# Editing an antibody Fv against a Streptosporangiaceae sigma factor

The target is a sigma factor from Streptosporangiaceae, possibly just one of its domains: MSGVEHDFGAFVAARATSLLRVAYLACGDETEAEDLLQTALERTYRKWDRVDHDNPEPYVRRVIVNAAISRARRRAVLSIVPMHSPPERPARGGGPG

The starting Fv, with its heavy and light chains each numbered sequentially: VH: QVQLQQSGAEVMKPGASVKISCKGTGYKFNVYNIEWVKQRPGHGLERIGEIVPLYSGANYNEKFRGKATFTADKSSKTAYMQLSSLTSEDSAVYYCARPRIDEFAGFYWGQGTSVTVSS VL: DVLMTQTPLSLPVSLGDQASISCRSSQSIVDDPIDNLFEWYLQKPGQSPKLLIYKVSNRESGVPDRFSGSGSGTDFTLKISRVEAEDLGVYYCFQWTGSTFTFGGGTKLEIK

Predicted complex (target, then binder):
């Protein structure tokens, strides 16, 4: 694995449009999707040495989807709206709601 | 509303360089790709490559590697494409475009920048 | 990259005719809700390309119902049931695999 050149910027340019669309599907709002993607990319950048550079996208998609689920679950708890069912189990459980 | 405004037409000599600008307004500039597309008469539409401003990441169609260079200025919300070592084959209309998120289809297009390379 | 081959290159018609344009991709295009895989564009002189059909068969807002798209795998078709003067121009098929996109070579729809 030494000598494998990684270029986080090239990855982001290649996948940003698809990842932004994943975020939009997860939350239904373009402004929220923009924020979800930016946050997920910041987290991925910080952990870039631990991410599979040959296939980083599944990691980023998981971060986006889990963040979207956590935001939706937190909104449902705070709103006391019975029509929102609990989201599927997130990969990293959300903080206290 | 999303808008992409390109710089004006350029008339250039062979061997020179030209820099085309694309200013994006009405959206969060840093997280969207700007795609660059070349159109010569009779040659259709060719993808040159893309840049995402957030990390200044760029990918190039191999045909244009060494010909085109992308940059972006986040504070002015402007992407740039520089074409180097101009030849008559670089005479074309150049578009910038931002992918749409809604419907997961299509682009917001700039108006195009005509580059003419003449001796 | 995915090669997109359009036929015919030129399609002369009379107004009111049916028109049919074919596009073949060098690789199978799999429909996906995230990666928009296959589209049709119309470009008129001096204008940027305008989206007509996305995800093979869905009409973009404002596109008349005389336009229809179909196909799967490697073979795709755009049909215009009754050509009007505003339909003239160059048609492009288009694919995007999520990291790169390609246009077909174009089909010029023109009056006989």
């Amino acid at each position: 694995m030494s000598g494998v050149e990684h270029d986080f910027g090239a990855f982001v340019a290649a996948r940003a449009t698809s990842l932004l669309r994943v975020a939009y599907l997860a939350c239904g709002d373009e402004t929220e999707a923009e924020d979800l993607l930016q946050t997920a990319l910041e987290r991925t950048y910080r952990k870039w040495d631990r991410v599979d550079h040959d296939n980083p996208e599944p990691y980023v998609r998981r971060v986006i989807v889990n963040a979207a689920i956590s935001r939706a679950r937190r909104r449902a708890v705070l709103s006391i709206v019975p029509m929102h069912s609990p989201p599927e189990r997130p990969a990293r459980g959300g903080g206290p709601g | 509303q999303v808008q992409l405004q390109q710089s004006g037409a350029e008339v250039m000599k062979p061997g020179a360089s030209v820099k085309i600008s694309c200013k994006g307004t009405g959206y969060k500039f840093n997280v969207y790709n700007i795609e660059w597309v070349k159109q010569r008469p009779g040659h259709g539409l060719e993808r040159i490559g893309e840049i995402v401003p957030l990390y200044s990441g760029a990918n190039y169609n191999e045909k244009f590697r060494g010909k085109a260079t992308f940059t972006a200025d986040k504070s002015s919300k402007t992407a740039y494409m520089q074409l180097s070592s101009l030849t008559s084959e670089d005479s074309a209309v150049y578009y910038c475009a931002r992918p749409r998120i809604d419907e997961f289809a299509g682009f917001y297009w700039g108006q195009g920048t005509s580059v003419t390379v003449s001796s | 990259d995915v090669l997109m081959t359009q036929t015919p290159l030129s399609l002369p018609v009379s107004l009111g005719d049916q028109a049919s344009i074919s596009c073949r991709s060098s690789q199978s295009i799999v429909d996906d809700p995230i990666d928009n895989l296959f589209e049709w564009y119309l470009q008129k002189p001096g204008q940027s390309p305008k989206l007509l059909i996305y995800k093979v068969s869905n009409r973009e807002s404002g596109v008349p119902d005389r336009f229809s798209g179909s196909g799967s795998g490697t073979d795709f078709t755009l049909k215009i049931s009754r050509v009007e003067a505003e339909d003239l121009g160059v048609y492009y098929c288009f694919q995007w695999t999520g990291s790169t996109f390609t246009f077909g070579g174009g089909t010029k729809l023109e009056i006989k």

All structures and binding effects described here are computed predictions, and none has been measured.

Round 1. Heavy Y55K, in CDR-H2, is predicted to destabilize the complex severely. In the starting design, which serves as the first parent, heavy Y55 lies against F8, V12 and Y45 of the target. The lysine variant has no reliable bound model, so its contacts cannot be described. A likely explanation is that this patch of aromatic and aliphatic side chains offers a poor home to a charged amine, which is costly to take out of water. The parent is kept.

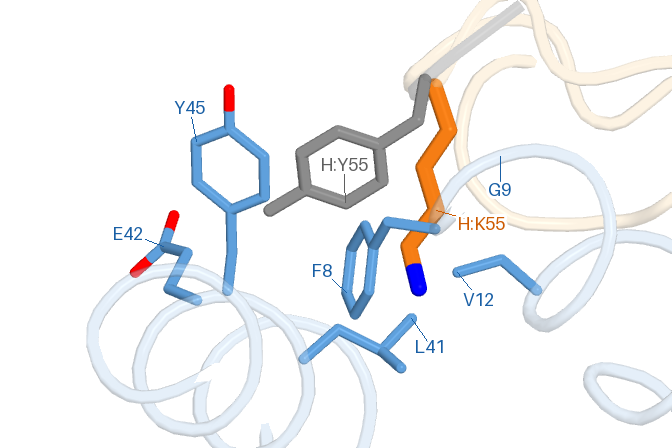
Heavy Y55K laid onto the parent's pose near target F8, V12 and Y45, with the old side chain in gray, the new one in orange and the target's residues in blue. These views use one predicted model apiece and draw its polar contacts as dashes; the description keeps to bonds found in a majority of the models.

Round 2. With heavy P99G + light G98S, predicted affinity decreases sharply. Heavy P99, in CDR-H3, rests on target T17 in the parent, while light G98, in CDR-L3, only grazes target R15 and S18. The variant cannot be placed on the target with confidence. Replacing proline with glycine removes a packing surface and loosens the backbone, and replacing glycine with serine adds a side chain where there may be little room. Either could be responsible, and both edits are dropped.

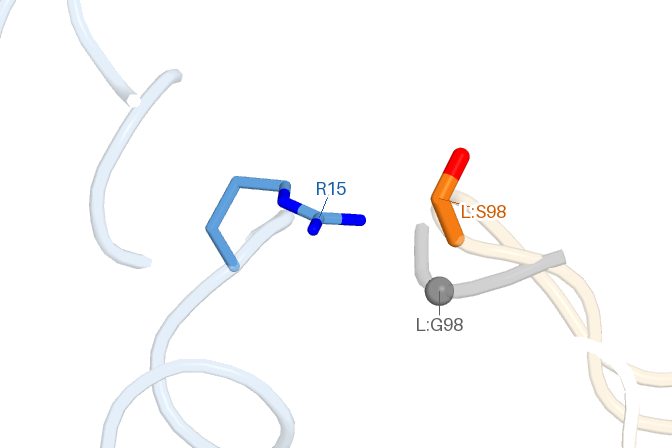
Light G98S beside target R15.

Round 3. Heavy K28E + heavy L54Y makes the modelled interaction much weaker. In the parent, heavy K28 of CDR-H1 forms a salt bridge with target D35, lies along target E34 and hydrogen bonds to target Q38. Heavy L54 of CDR-H2 leans on that same glutamine. No dependable pose emerges for the variant. Reversing the charge beside two acidic residues would be expected to turn attraction into repulsion, but the bulkier tyrosine could also crowd the target helix, so the loss cannot be assigned to one edit. The parent is unchanged.

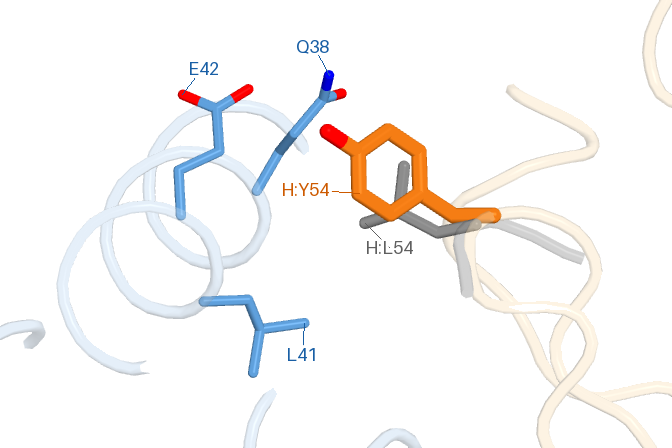
Heavy L54Y laid onto the parent's pose, with target Q38, L41 and E42.

Round 4. The pair heavy I101Q + light S99L is predicted to destabilize the complex greatly. Heavy I101, in CDR-H3, nestles against target L20, R21 and Y24, and light S99, in CDR-L3, sits against target A14. The variant's binding mode is too uncertain to read. Glutamine would bring a polar amide onto a surface that suits a branched hydrocarbon, while leucine would need more space than serine does. Their effects are not separated here, and neither edit is kept.

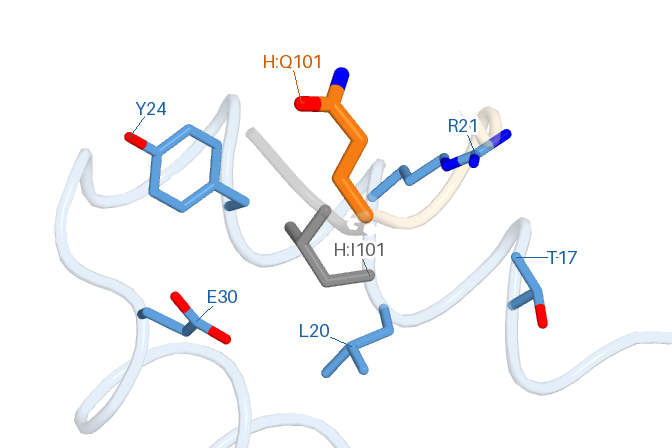
Heavy I101Q laid onto the parent's pose, with target L20, R21 and Y24 among the surrounding residues.

Round 5. Predicted affinity decreases with light G98Y. The parent's CDR-L3 glycine makes only glancing contact with target R15 and S18. The variant binds in a different pose, in which the tyrosine lies against target K47, R50, V51 and Y59 and its backbone hydrogen bonds to target R62. One reading is that the original arrangement cannot accommodate a large ring at this point in the loop. The new contacts belong to a less favorable binding mode, so a residue can touch more of the target while the design as a whole loses ground. The glycine stays.

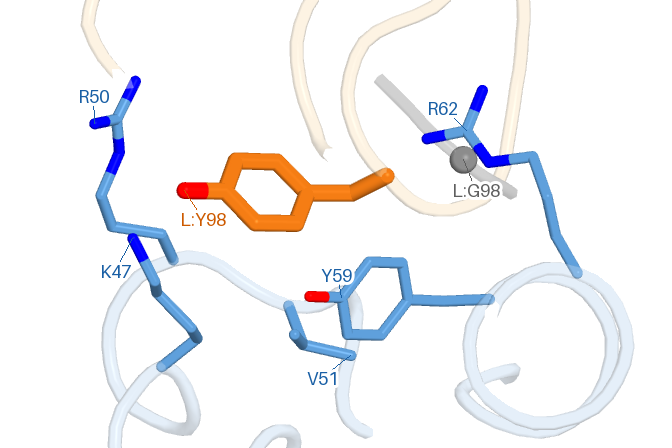
Light G98Y, with the old binder laid onto the new pose, near target K47, R50, V51, Y59 and R62.

Round 6. Light S99A leaves predicted affinity essentially unchanged. Alanine rests against target A14 just as serine does, which suggests that the serine hydroxyl contributes little and that a methyl group is enough for this small contact. With nothing gained, the parent retains serine.

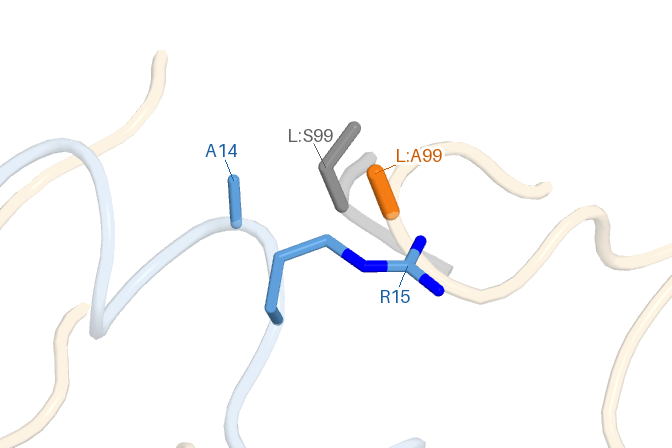
Light S99A beside target A14 and R15.

Round 7. With heavy N30T + light E60Y, the modelled interaction gets stronger. Heavy N30, in CDR-H1, has no persistent contact with the target, whereas threonine there hydrogen bonds to target Q38. Light position 60, in CDR-L2, makes no lasting contact as either glutamate or tyrosine. Other contacts rearrange as well: heavy D102 now lies against target Y24, and heavy E103 hydrogen bonds to it. Meanwhile, heavy Y32 and heavy R98 lose their hydrogen bond and salt bridge, respectively, to target E30, and heavy F104 comes away from target R21. The threonine's new bond is the most direct explanation, although an indirect contribution from the light-chain edit cannot be excluded. The variant becomes the parent, carrying both edits forward.

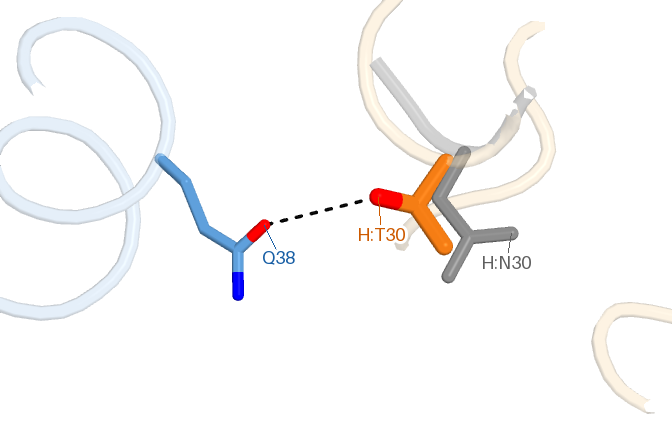
Heavy N30T beside target Q38.

Round 8. Heavy T30L is predicted to destabilize the complex. Leucine cannot reproduce the threonine's hydrogen bond to target Q38 and finds no steady contact in its place. The pose shifts, and the hydrogen bonds from heavy E103 to target Y24 and from light D35 to target S18 disappear too. Since neither asparagine nor leucine engages the target from here, the position seems to call for a short side chain with a well-placed polar group. Threonine is retained.

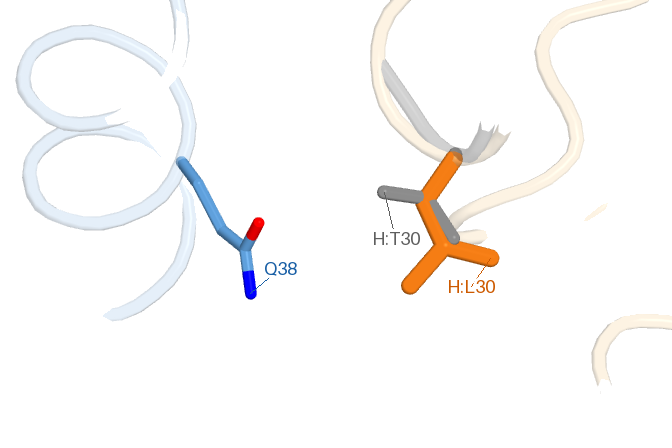
Heavy T30L beside target Q38.

Round 9. The modelled interaction gets weaker with light W96Q + light S99L, both in CDR-L3. The tryptophan lies against target T17, but the glutamine that replaces it only brushes target R21. At light position 99, leucine keeps the contact with target A14 and reaches target R15 as well. Losing the broad indole surface is a plausible cause of the decline. Leucine is also present in the unfavorable pair of round 4, however, and may carry a cost of its own despite its extra contact. Both edits are discarded.

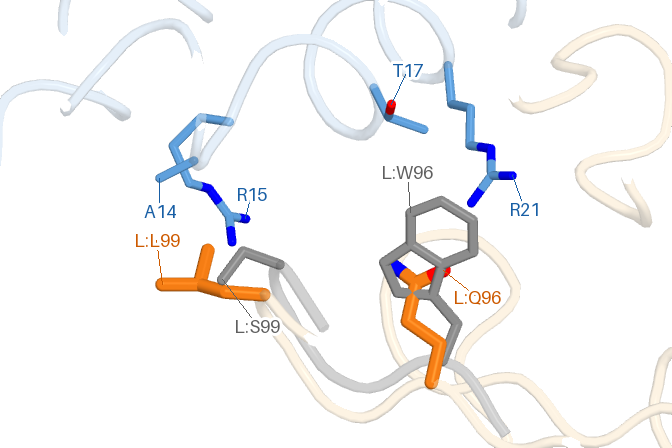
Light W96Q + light S99L, with target A14, R15, T17 and R21.

Round 10. Heavy D102I, in CDR-H3, is predicted to stabilize the complex. The aspartate lies against target Y24, but it also holds a negative charge close to target E30. Isoleucine is neutral and makes only faint contact with either residue. Elsewhere, heavy R98 recovers its salt bridge with target E30, heavy N33 gains a hydrogen bond to the backbone of target T17, and heavy L54 reaches target L41. In exchange, heavy I101 and light S99 lose their packing against target E30 and A14, respectively, and heavy E103 no longer hydrogen bonds to target Y24. Because the isoleucine itself touches so little, the benefit probably comes from relieving charge repulsion and allowing the surrounding residues to settle. This variant is the new parent.

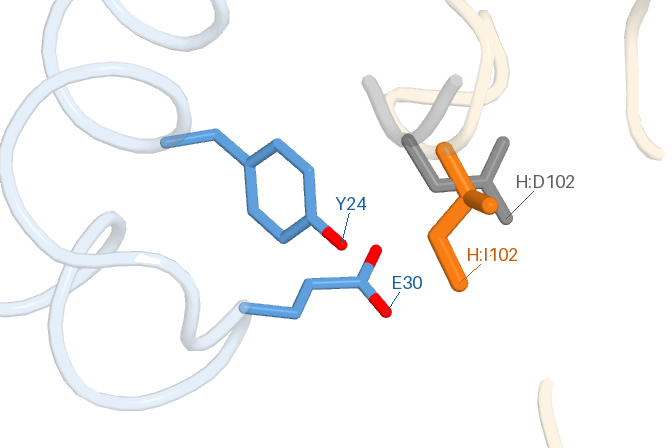
Heavy D102I with target Y24 and E30.

Round 11. Predicted affinity holds steady with heavy R100K. This CDR-H3 residue hydrogen bonds to target R21 through its backbone, and lysine preserves both that bond and the positive charge. A hydrogen bond from heavy K28 to target Q38 also appears, without a noticeable overall benefit. The parent keeps arginine.

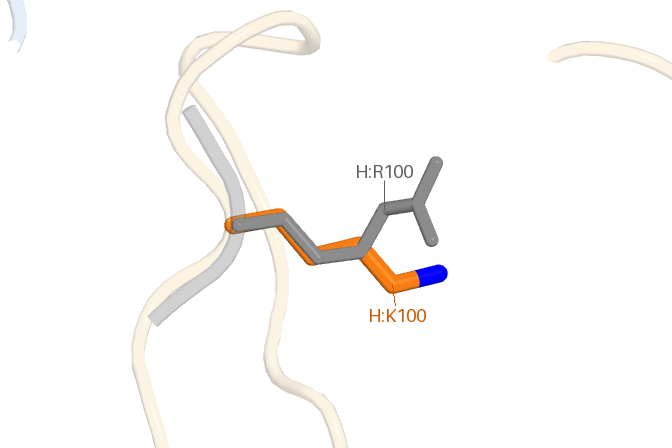
Close-up of heavy R100K.

Round 12. Light S99T makes no appreciable difference to the modelled interaction. In the current parent, the serine hydrogen bonds to the backbone of target A14, and threonine trades that bond for packing against the same residue. Together with the alanine of round 6, this suggests that small side chains are roughly interchangeable here. The edit is not adopted.

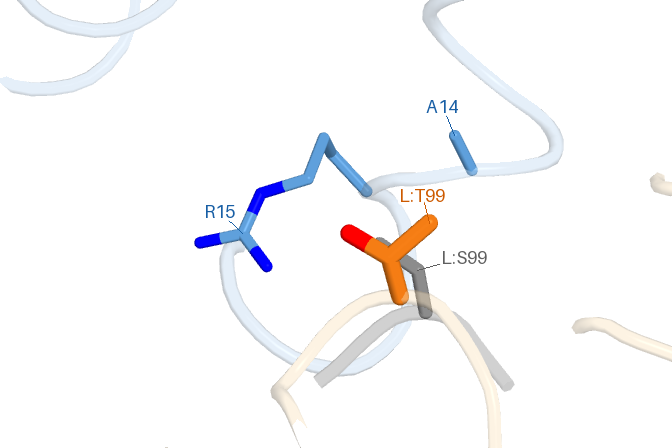
Light S99T beside target A14 and R15.

Round 13. Heavy F104M, in CDR-H3, is predicted to leave the complex about as stable as before. Phenylalanine lies across target R21, Y24 and L25. The flexible, nonpolar methionine still covers the arginine and leucine but gives up the tyrosine, so the contact between the two aromatic residues appears dispensable. The parent stands.

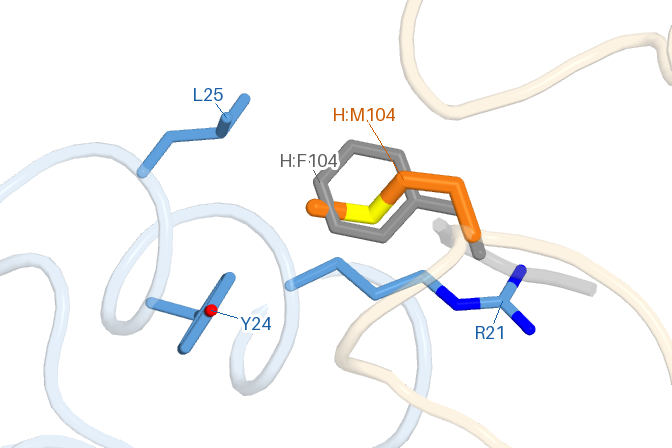
Heavy F104M with target R21, Y24 and L25.

Round 14. With heavy Y55I, predicted affinity stays about level. The tyrosine contacts target F8 and Y45 in this parent, while the shorter isoleucine settles against target G9 and V12. Heavy N33 loses its hydrogen bond to the backbone of target T17, and heavy V52 its contact with target A13. The contrast with lysine in round 1, although that edit is made on an earlier parent, suggests that the patch needs a hydrophobic partner but not necessarily a ring. Tyrosine remains in place.

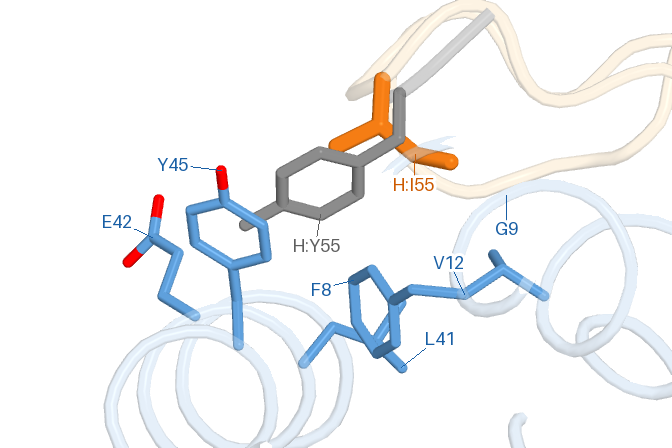
Heavy Y55I near target F8, G9, V12 and Y45.

Round 15. The modelled interaction is neither clearly stronger nor weaker with heavy R100I. The backbone hydrogen bond to target R21 survives even though the side chain loses its charge and changes shape. Arginine, lysine and isoleucine all perform alike, as expected of a position that binds through its main chain. The parent is not replaced.

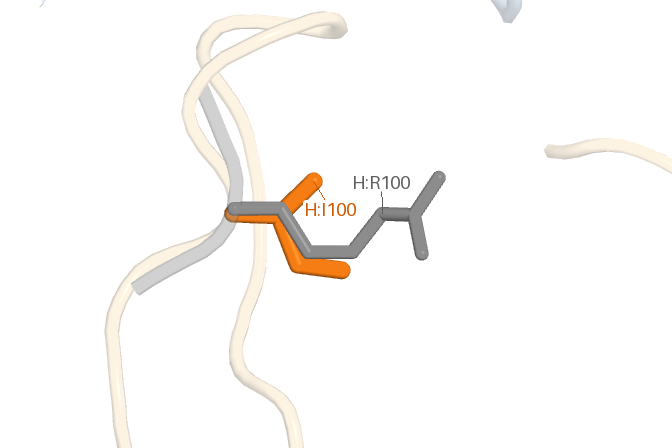
Close-up of heavy R100I.

Round 16. Heavy F104E has little effect on predicted affinity. The phenylalanine's packing against target R21, Y24 and L25 gives way to marginal contact with the arginine and leucine alone. The contacts do not explain why this costs so little. Attraction between the glutamate and target R21 might compensate, but no salt bridge is seen, and the position may simply contribute less than its packing implies. Phenylalanine is kept.

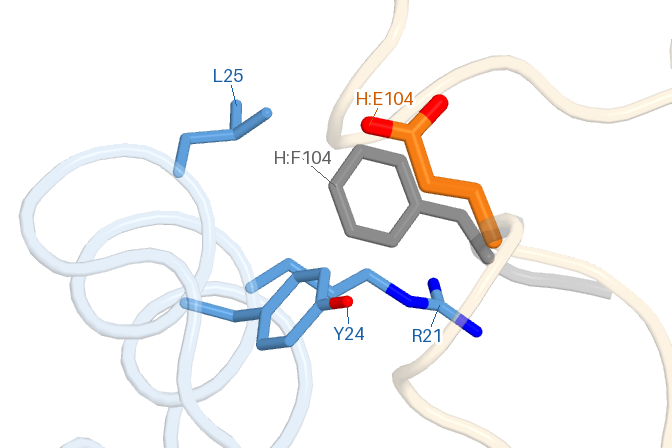
Heavy F104E with target R21, Y24 and L25.

Round 17. For heavy Y55L + heavy A58L, both in CDR-H2, the predicted stability of the complex is much the same as the parent's. Leucine at heavy position 55 keeps the contact with target F8 but loses target Y45. Heavy A58 only skims target G9 and A13, and leucine there does little more, adding a light touch on target A10. Heavy N59 comes to rest on target A13, while heavy N33 loses its hydrogen bond to the backbone of target T17. The result fits a tolerance for nonpolar side chains at heavy position 55, though the two edits could be offsetting each other. Neither is carried forward.

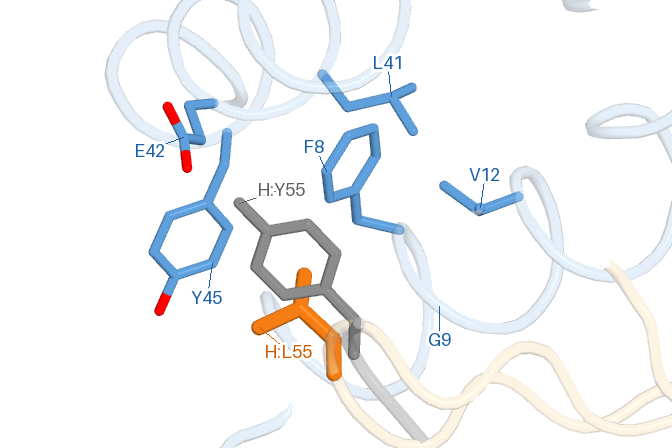
Heavy Y55L near target F8, V12 and Y45.

The best design overall is the parent established in round 10, which carries heavy N30T + heavy D102I + light E60Y. Its interface is modelled with confidence, and its predicted affinity is far higher than that of the starting Fv.

The final sequence: VH: QVQLQQSGAEVMKPGASVKISCKGTGYKFTVYNIEWVKQRPGHGLERIGEIVPLYSGANYNEKFRGKATFTADKSSKTAYMQLSSLTSEDSAVYYCARPRIIEFAGFYWGQGTSVTVSS VL: DVLMTQTPLSLPVSLGDQASISCRSSQSIVDDPIDNLFEWYLQKPGQSPKLLIYKVSNRYSGVPDRFSGSGSGTDFTLKISRVEAEDLGVYYCFQWTGSTFTFGGGTKLEIK

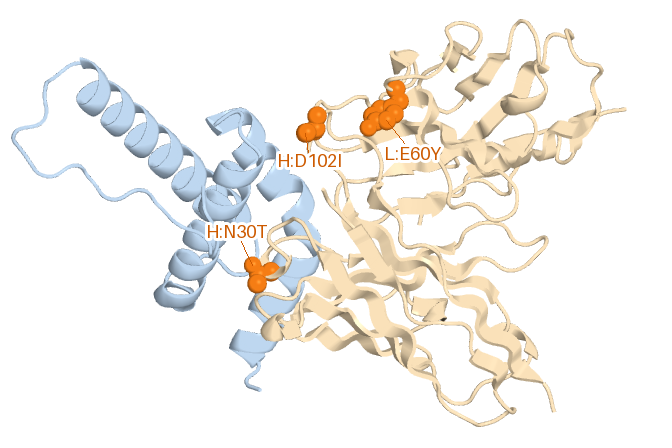
The whole final complex, with the target in pale blue, the binder in pale orange and the side chains that differ from the start as orange spheres.

On this helical target surface, the predictions favor a binder that matches nonpolar patches with nonpolar side chains and respects the nearby charges. Heavy position 55 needs a hydrophobic residue for the patch around target F8, V12 and Y45, and tyrosine and isoleucine serve about equally well. Heavy position 30 favors threonine, which hydrogen bonds to target Q38. Near target E30, neutral isoleucine is preferred to aspartate at heavy position 102, with heavy R98 supplying a salt bridge.

The modelled interface also rests on heavy K28 at target D35, heavy L54 at target Q38 and L41, heavy P99 and light W96 at target T17, and heavy I101 at target L20, R21 and Y24. These are changed only in pairs, all unfavorable, so keeping the positive charge and the packing surfaces is prudent, although their individual importance is unresolved. Polar contacts from heavy Y32 to target E30 and E34, heavy N33 to target A13 and T17, and light D35 to target R15 and S18 are present in the final model but untested by direct edits.

There is more freedom at heavy positions 100 and 104, and light position 99 accepts serine, alanine or threonine. The predictions argue against lysine at heavy position 55, leucine at heavy position 30, a bulky replacement for light G98, and a negative charge at heavy position 102 beside target E30.